# A helical minibinder against a Eubacteriales metal-binding protein

The starting design is a 94-residue helical minibinder that rests against a metal-binding protein from Eubacteriales, whose sequence here may represent a single domain.

Target: MGHFAHYKNEKCEFFPCHKFEDTEEFNCLFCFCPLYSLGPSCGGDYIYTPQGIKDCRNCTKPHAPDGYDYVMSRIGAVTEAAKINIKKLDEKK

Starting design: SLLNNLTAEEVEKLLDKAEKSPSNSLKVYAKVIKALLEAETVEEAQKKVRKITKEAVGKGGSGPLGSAGVPEFAESHPEDAAILEAFLKAIENN

Predicted complex (target, then binder):
């Protein structure tokens, strides 16, 4: 595939924002992971804080060498969840 | 937070606000979510996301996801941190 799949943003104030063995392989293309909206079903390494915030600071799945493909393979699930959640908001009216 | 009671219109307004954020990461995420909401097929969604991420390369900036839990980001970028927190809560558990 001729598309761009890896980017290291060394200018970021927080780079690398996750503990990672080889920072040359750290992938910033999905700096904010689209799978976040899947909540507990995202397949990543998350916790929920006492305040109910999903904390992904220890998850490297989108940042690994295969992270782009991992996220893109699940875009269908994210799309479906987003549309369902928006539709549910309208139905609660 | 009152964000769990948002309407679909209010979520769209949050997405529009996020897209105008000085935080490149938040802008990219908002563009991705909007693109997913517009797409009719998985293939269309994937193409839109590939274009958005490719166009975002090299623009840099602050505001990774963890920045909502990173005190330094919240102190240096308080408005972006607030928008990110509100948005994340709205889209996860509507």

The binder's second and third helices lie along the target's helical stretch from M72 to I86 and reach its aromatic loop residues F4, F30 and F32. The fourth helix covers target F14, and the fifth meets target Y36 and S37. All structures and effects described here are computational predictions, assessed at the binding interface, and none is measured.

Each variant is made from, and compared with, the best design so far, called the template. Residues belong to the binder unless marked as the target's.

## The third helix and its flanking loops

The first variant is Q46W/G66W. Q46 hydrogen-bonds to the backbone of target M72 and touches target I75, while G66, in a loop, has no steady partner. The variant is expected to be a much weaker binder, and it cannot be placed reliably on the target. Two bulky rings may be hard to accommodate, though neither can be blamed individually.

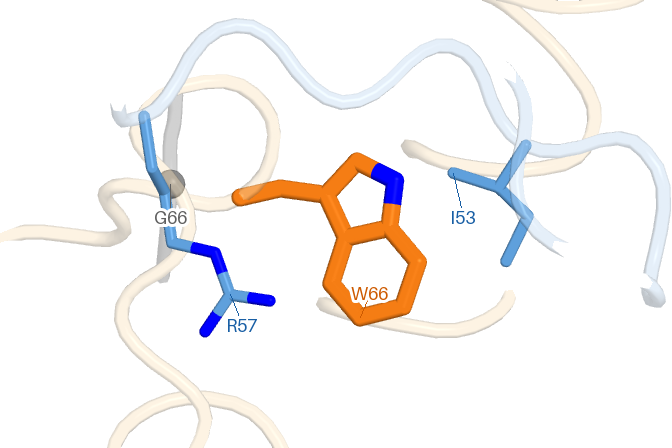
G66W, laid onto the template's pose near target I53 and R57, with the old side chain gray, the new one orange and target residues blue. These views use one predicted model apiece and draw its polar contacts as dashes; the text counts only contacts that most of the models share.

A39S/G66M changes the same glycine along with A39, whose backbone hydrogen-bonds to target K83. This pair is predicted to improve binding and becomes the template. S39 keeps the backbone bond, and M66 reaches target F32. A flexible, nonpolar chain against that ring is a plausible source of the gain, although the serine may contribute.

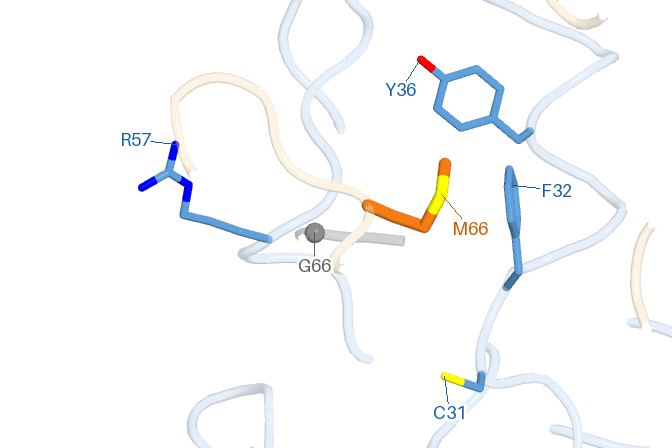
G66M beside target C31, F32, Y36 and R57.

In V57L/A90K, the original valine sits against target F4 and Y7, and the alanine grazes target N85 and L89. The prediction is a much weaker binder. No dependable pose emerges to show whether the longer leucine, the charged lysine or both are responsible.

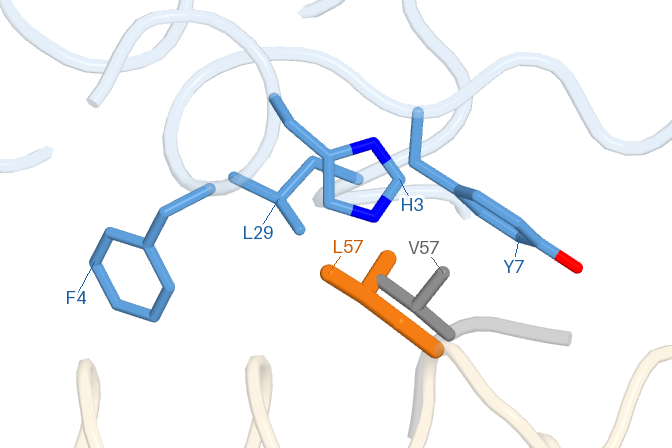
V57L among target H3, F4, Y7 and L29.

## The fifth helix and nearby loops

L6F/L88Q replaces one leucine that brushes target L89 and another that lies against target F32 and Y36. Predicted binding is essentially unchanged, so the template stays. F6 remains peripheral, and Q88 retains only target Y36. New contacts elsewhere, including A68 with that same tyrosine, may offset the loss.

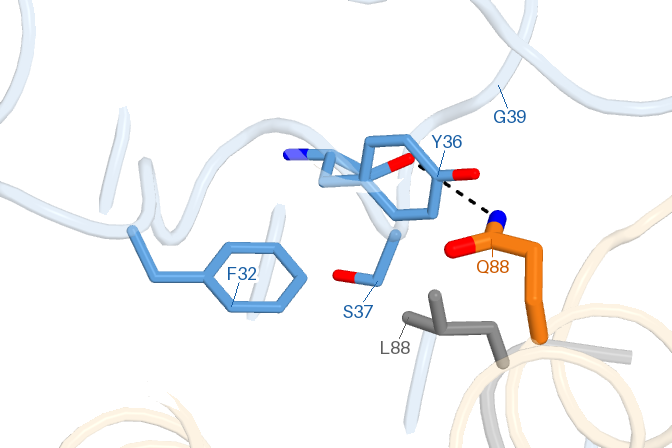
L88Q with target F32, Y36, S37 and G39.

S67H/E85I alters two residues with no steady hold on the target. The result is expected to be a stronger binder, and both mutations are carried forward. H67 meets target H18, C31 and H63, while I85 settles against target I53 and K89 gains a hydrogen bond to the backbone of target G52. The interface widens at both sites, and either could account for the benefit.

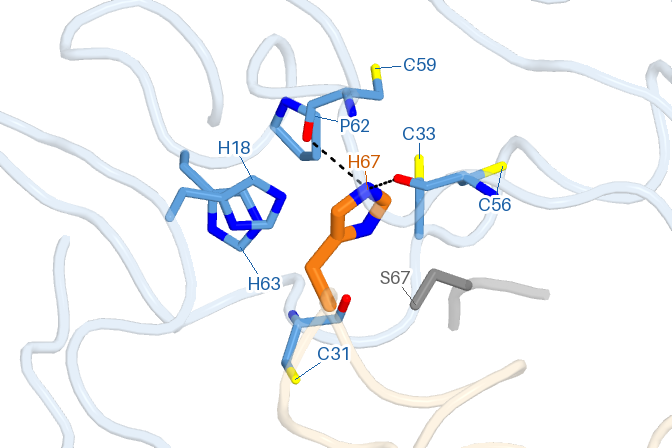
S67H near target H18, C31 and H63, with the earlier binder laid onto the new pose.

## The helical face and its edges

L37F/V49N changes a second-helix leucine lodged against target A82, K83 and I86, and a third-helix valine resting on target F30. Together the mutations are predicted to impair binding severely, leaving no trustworthy pose. Crowding by the phenylalanine and burial of a polar amide are both possible causes.

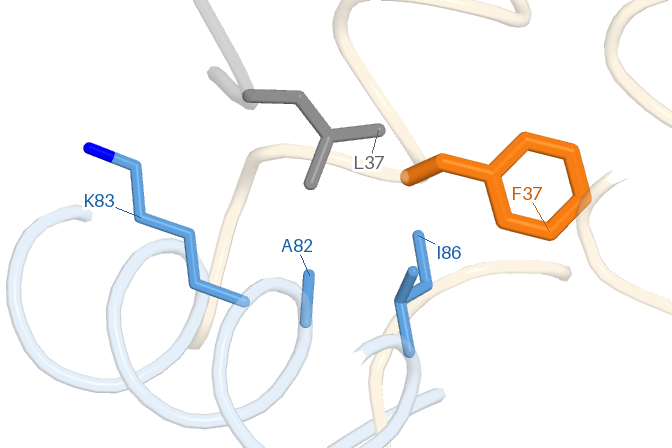
L37F laid onto the template's pose beside target A82, K83 and I86.

Next comes R50E/P71L, where the arginine lies along target H3, Y68 and M72 and the proline touches target R57. A much weaker binder is expected. E50 only skims its neighbors, and L71 contacts target I53 instead. Lost reach at position 50 or an altered fourth helix could each be costly.

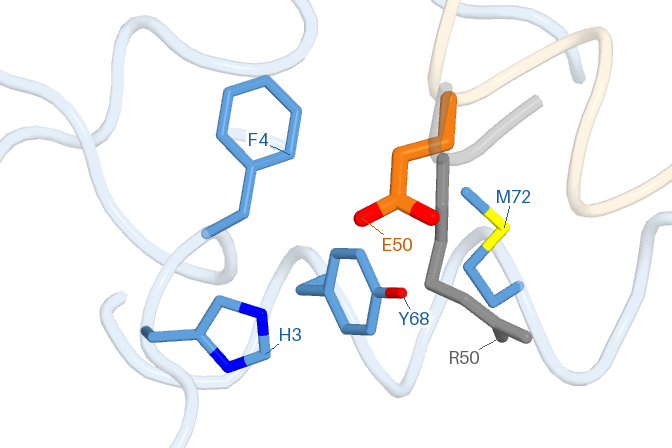
R50E with target H3, F4, Y68 and M72.

T53I/E92Y involves a third-helix threonine against target L29 and F30, and a loop glutamate that touches target S37 and G39 and hydrogen-bonds to target Y48. This variant is expected to be a far weaker binder. I53 keeps the threonine's partners, but Y92 gives up the hydrogen bond and lies against target S37 and A82. K89 and N93 also lose their bonds to the target backbone, so disruption of this polar edge is a reasonable, unproven explanation.

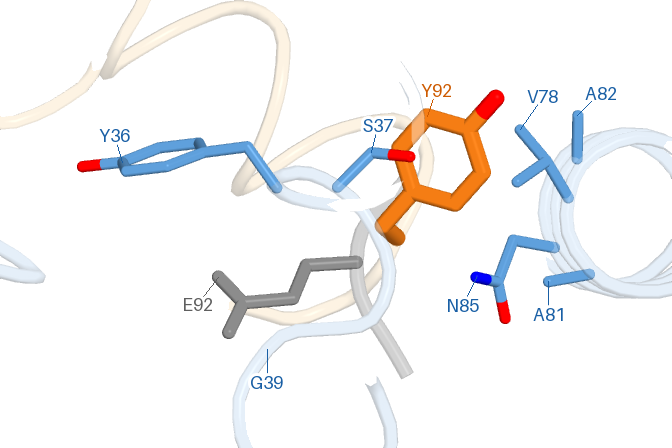
E92Y among target Y36, S37, G39, A82 and N85.

R50E alone replaces the arginine that contacts target H3, Y68 and M72, while leaving P71 in place. It is predicted to impair binding, though less than R50E/P71L does. The glutamate makes only glancing contact with target Y68 and M72, suggesting that arginine's length or charge suits this site. The comparison also implies that P71L adds a penalty in the double mutant.

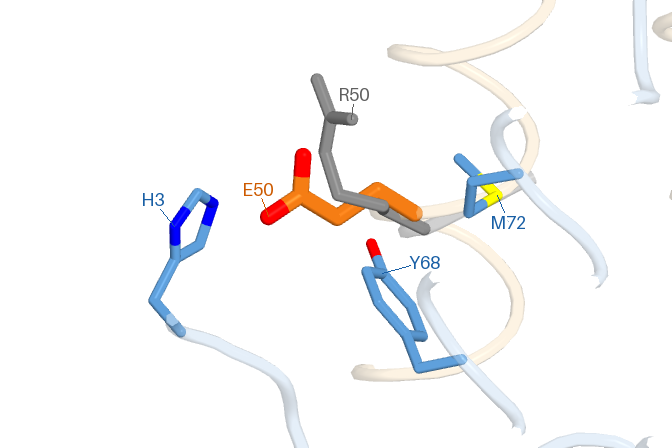
R50E alone, beside target H3, Y68 and M72.

A8Y/T53E replaces a first-helix alanine, whose backbone hydrogen-bonds to target D90, and the threonine beside target L29 and F30. The combination is predicted to impair binding greatly, and its placement on the target is uncertain. A carboxylate would probably be unwelcome among those nonpolar side chains, but the bulky tyrosine could share the blame.

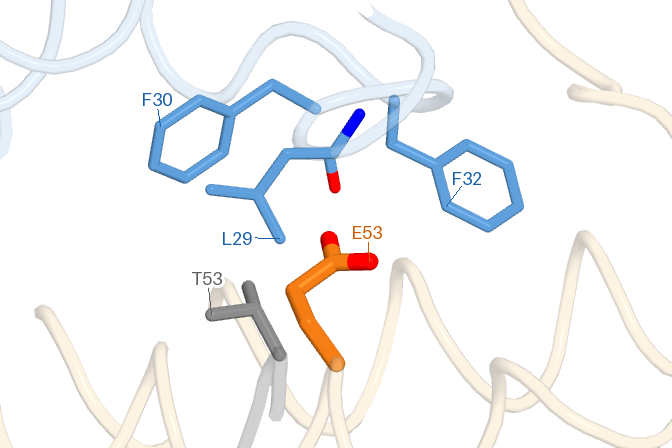
T53E next to target L29, F30 and F32.

## The first two helices and the central loop

In A8S/S62P, the same alanine by target D90 changes along with a serine that touches target E13 from the central loop, between the third and fourth helices. A stronger binder is expected, and this variant becomes the template. S8 keeps the backbone bond to target D90 and adds another through its hydroxyl. P62 nestles against target Y7 and F32, with a backbone hydrogen bond to target N9, while P64 gains target F14. The extra polar bond and a stiffer loop against aromatic rings may both help.

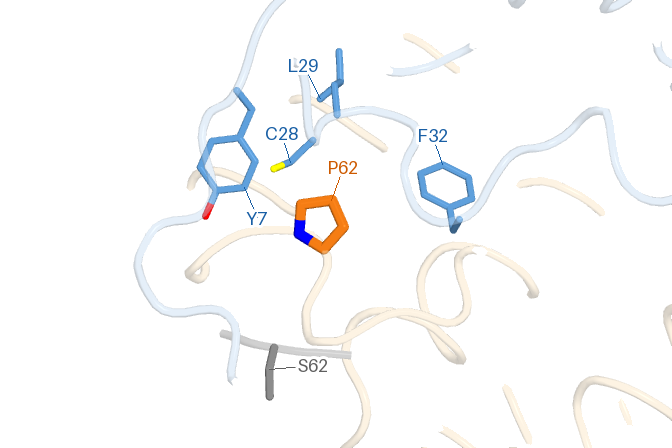
S62P near target Y7, C28, L29 and F32, with the earlier binder laid onto the new pose.

Y29F removes only a hydroxyl from a second-helix tyrosine that lies against target F32, C33 and P34 and hydrogen-bonds to the backbone of target C33. The mutation is predicted to impair binding sharply. F29 keeps only target F32, and V28 and T53 both lose touch with that ring. The hydroxyl appears to help seat the tyrosine and its neighbors in this template.

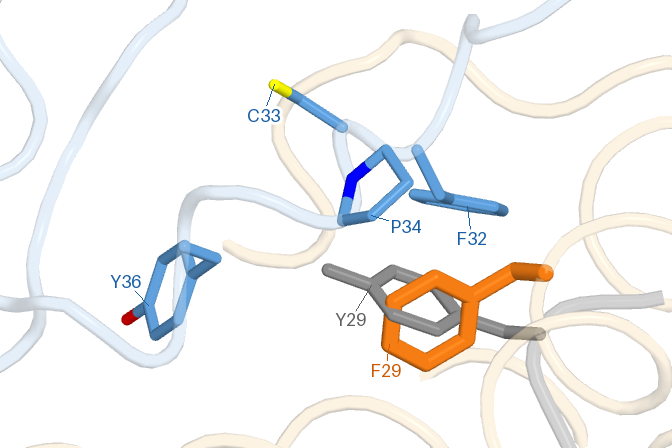
Y29F beside target F32, C33, P34 and Y36.

S8I exchanges the serine, bonded to target D90 through both backbone and side chain, for a branched hydrocarbon. This is expected to be a much weaker binder. I8 touches target I86 and D90, but both hydrogen bonds disappear and the pose shifts, costing contacts at R50, I91 and E92. A small hydrogen-bond donor seems to suit the aspartate better than nonpolar bulk does.

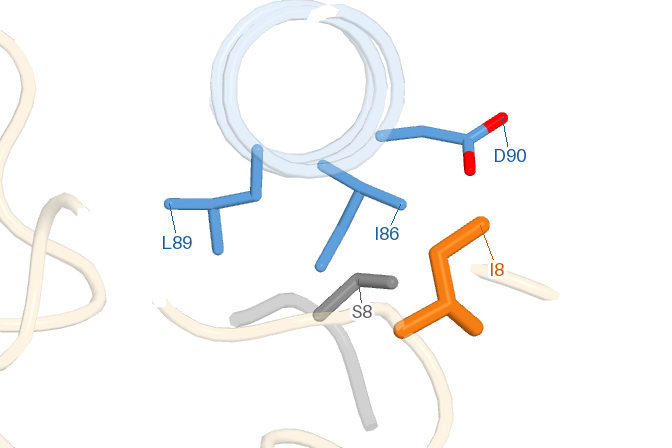
S8I with target I86, L89 and D90.

P64N/H67I returns to the central loop, where the proline rests on target E13 and F14 and the histidine now only brushes target H18, C31, R57 and H63. Binding is predicted to stay about the same, and the template is kept. N64 holds on to target F14, while I67 finds no lasting partner. Neither original side chain seems essential at this stage, which cautions against crediting H67 alone for the earlier gain.

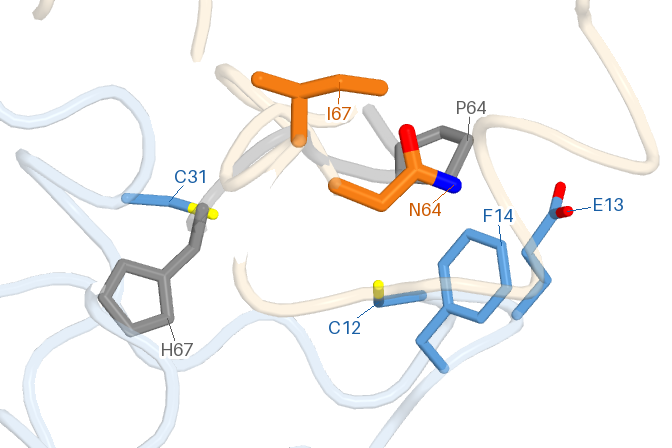
H67I and P64N near target C12, E13, F14 and C31, with the earlier binder laid onto the new pose.

V11D/P62R puts charges in place of a first-helix valine against target L89 and the proline against target Y7 and F32. A far weaker binder is expected, with no reliable pose. Both sites face largely nonpolar partners, so the cost of stripping water from either charge could explain the result.

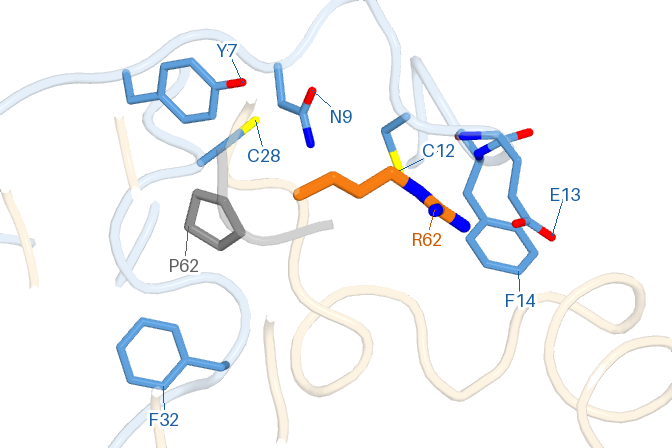
P62R laid onto the template's pose among target Y7, N9, E13, F14 and F32.

## The fourth helix and the loops

E72V changes a fourth-helix glutamate that forms a salt bridge with target R57. It is predicted to improve binding and is carried forward. V72 lies against target F14, while V11 gains target I86, P62 gains target L29 and H67 gains target C33. Covering the aromatic ring may be worth more than a salt bridge that competes with water. Y29 loses its hydrogen bond and R50 loses target H3 and M72, so those contacts may not fully explain the earlier penalties at the two positions.

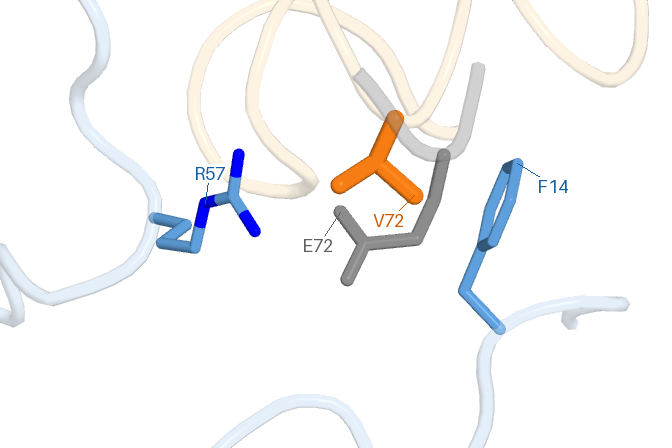
E72V beside target F14 and R57.

N4Q lengthens an amide in the N-terminal loop that has no consistent contact with the target. Predicted binding is unaffected, and the template stands. Q4 is equally unengaged, as would be expected of a position outside the interface.

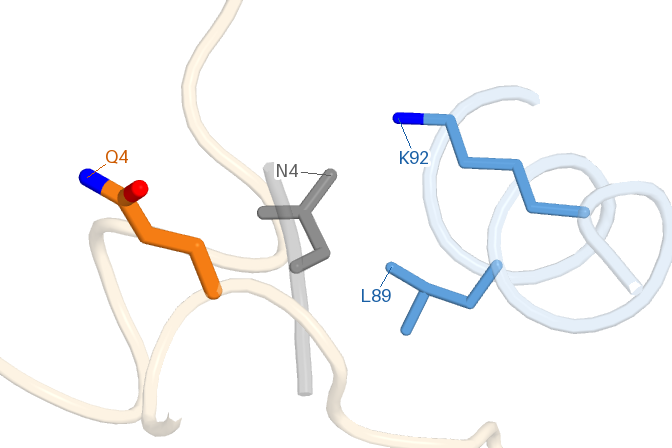
N4Q near target L89 and K92.

T7V/P62M replaces a loop threonine that grazes target L89 and D90, and the proline now set against target Y7, L29 and F32. The pair is predicted to impair binding heavily. V7 meets target I86, and M62 keeps the proline's partners while making backbone hydrogen bonds to target Y7 and N9. These local contacts do not explain the decline. A looser loop might, since G60 loses its bond to target Y7 and H67 leaves target C33, but the threonine could also matter as a cap for the first helix.

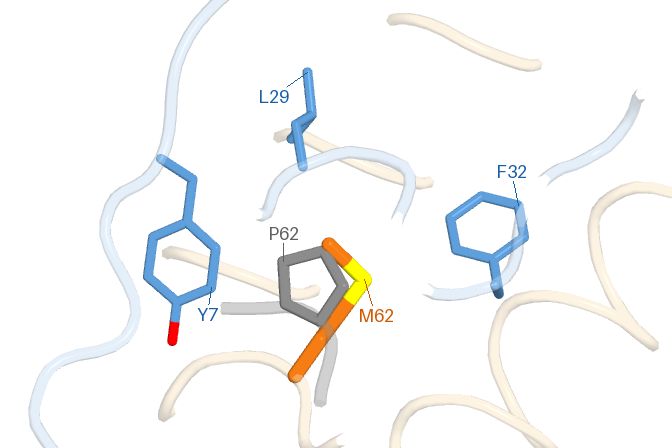
P62M among target Y7, L29 and F32.

## The whole interface

The best design carries A8S/A39S/S62P/G66M/S67H/E72V/E85I. It is expected to be a much stronger binder than the starting design, and its interface is predicted with confidence.

Final design: SLLNNLTSEEVEKLLDKAEKSPSNSLKVYAKVIKALLESETVEEAQKKVRKITKEAVGKGGPGPLMHAGVPVFAESHPEDAAILIAFLKAIENN

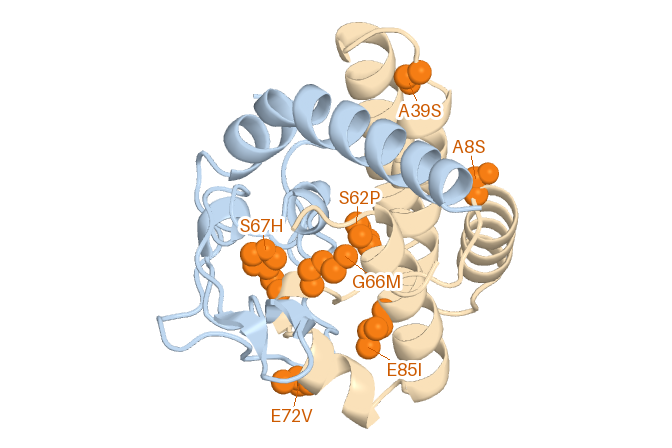
The final complex, with the target pale blue, the binder pale orange and side chains that differ from the start as orange spheres.

The predictions favor close, mostly nonpolar cover for the target's aromatic loops. Target F32 is the hub, surrounded by V28, Y29, V32, T53, P62, L65 and M66, and tyrosine is clearly preferred to phenylalanine at position 29. V49 and V57 extend this surface over target F30, F4 and Y7, while valine serves better than glutamate at position 72, beside target F14. Aliphatic side chains at 11, 36 and 37 meet the target's helical stretch, and I85 covers target I53.

Around that core, the predictions favor specific polar residues: a small donor at position 8 for target D90, and arginine over glutamate at 50. Q46 and E92 supply hydrogen bonds that are probably worth keeping, as is the proline at 62, though all three are changed only in pairs. With the same caution, the results argue against charges at 11, 53 and 62, a polar amide at 49, and larger side chains at 37, 46 and 57, where the existing residues already meet the target.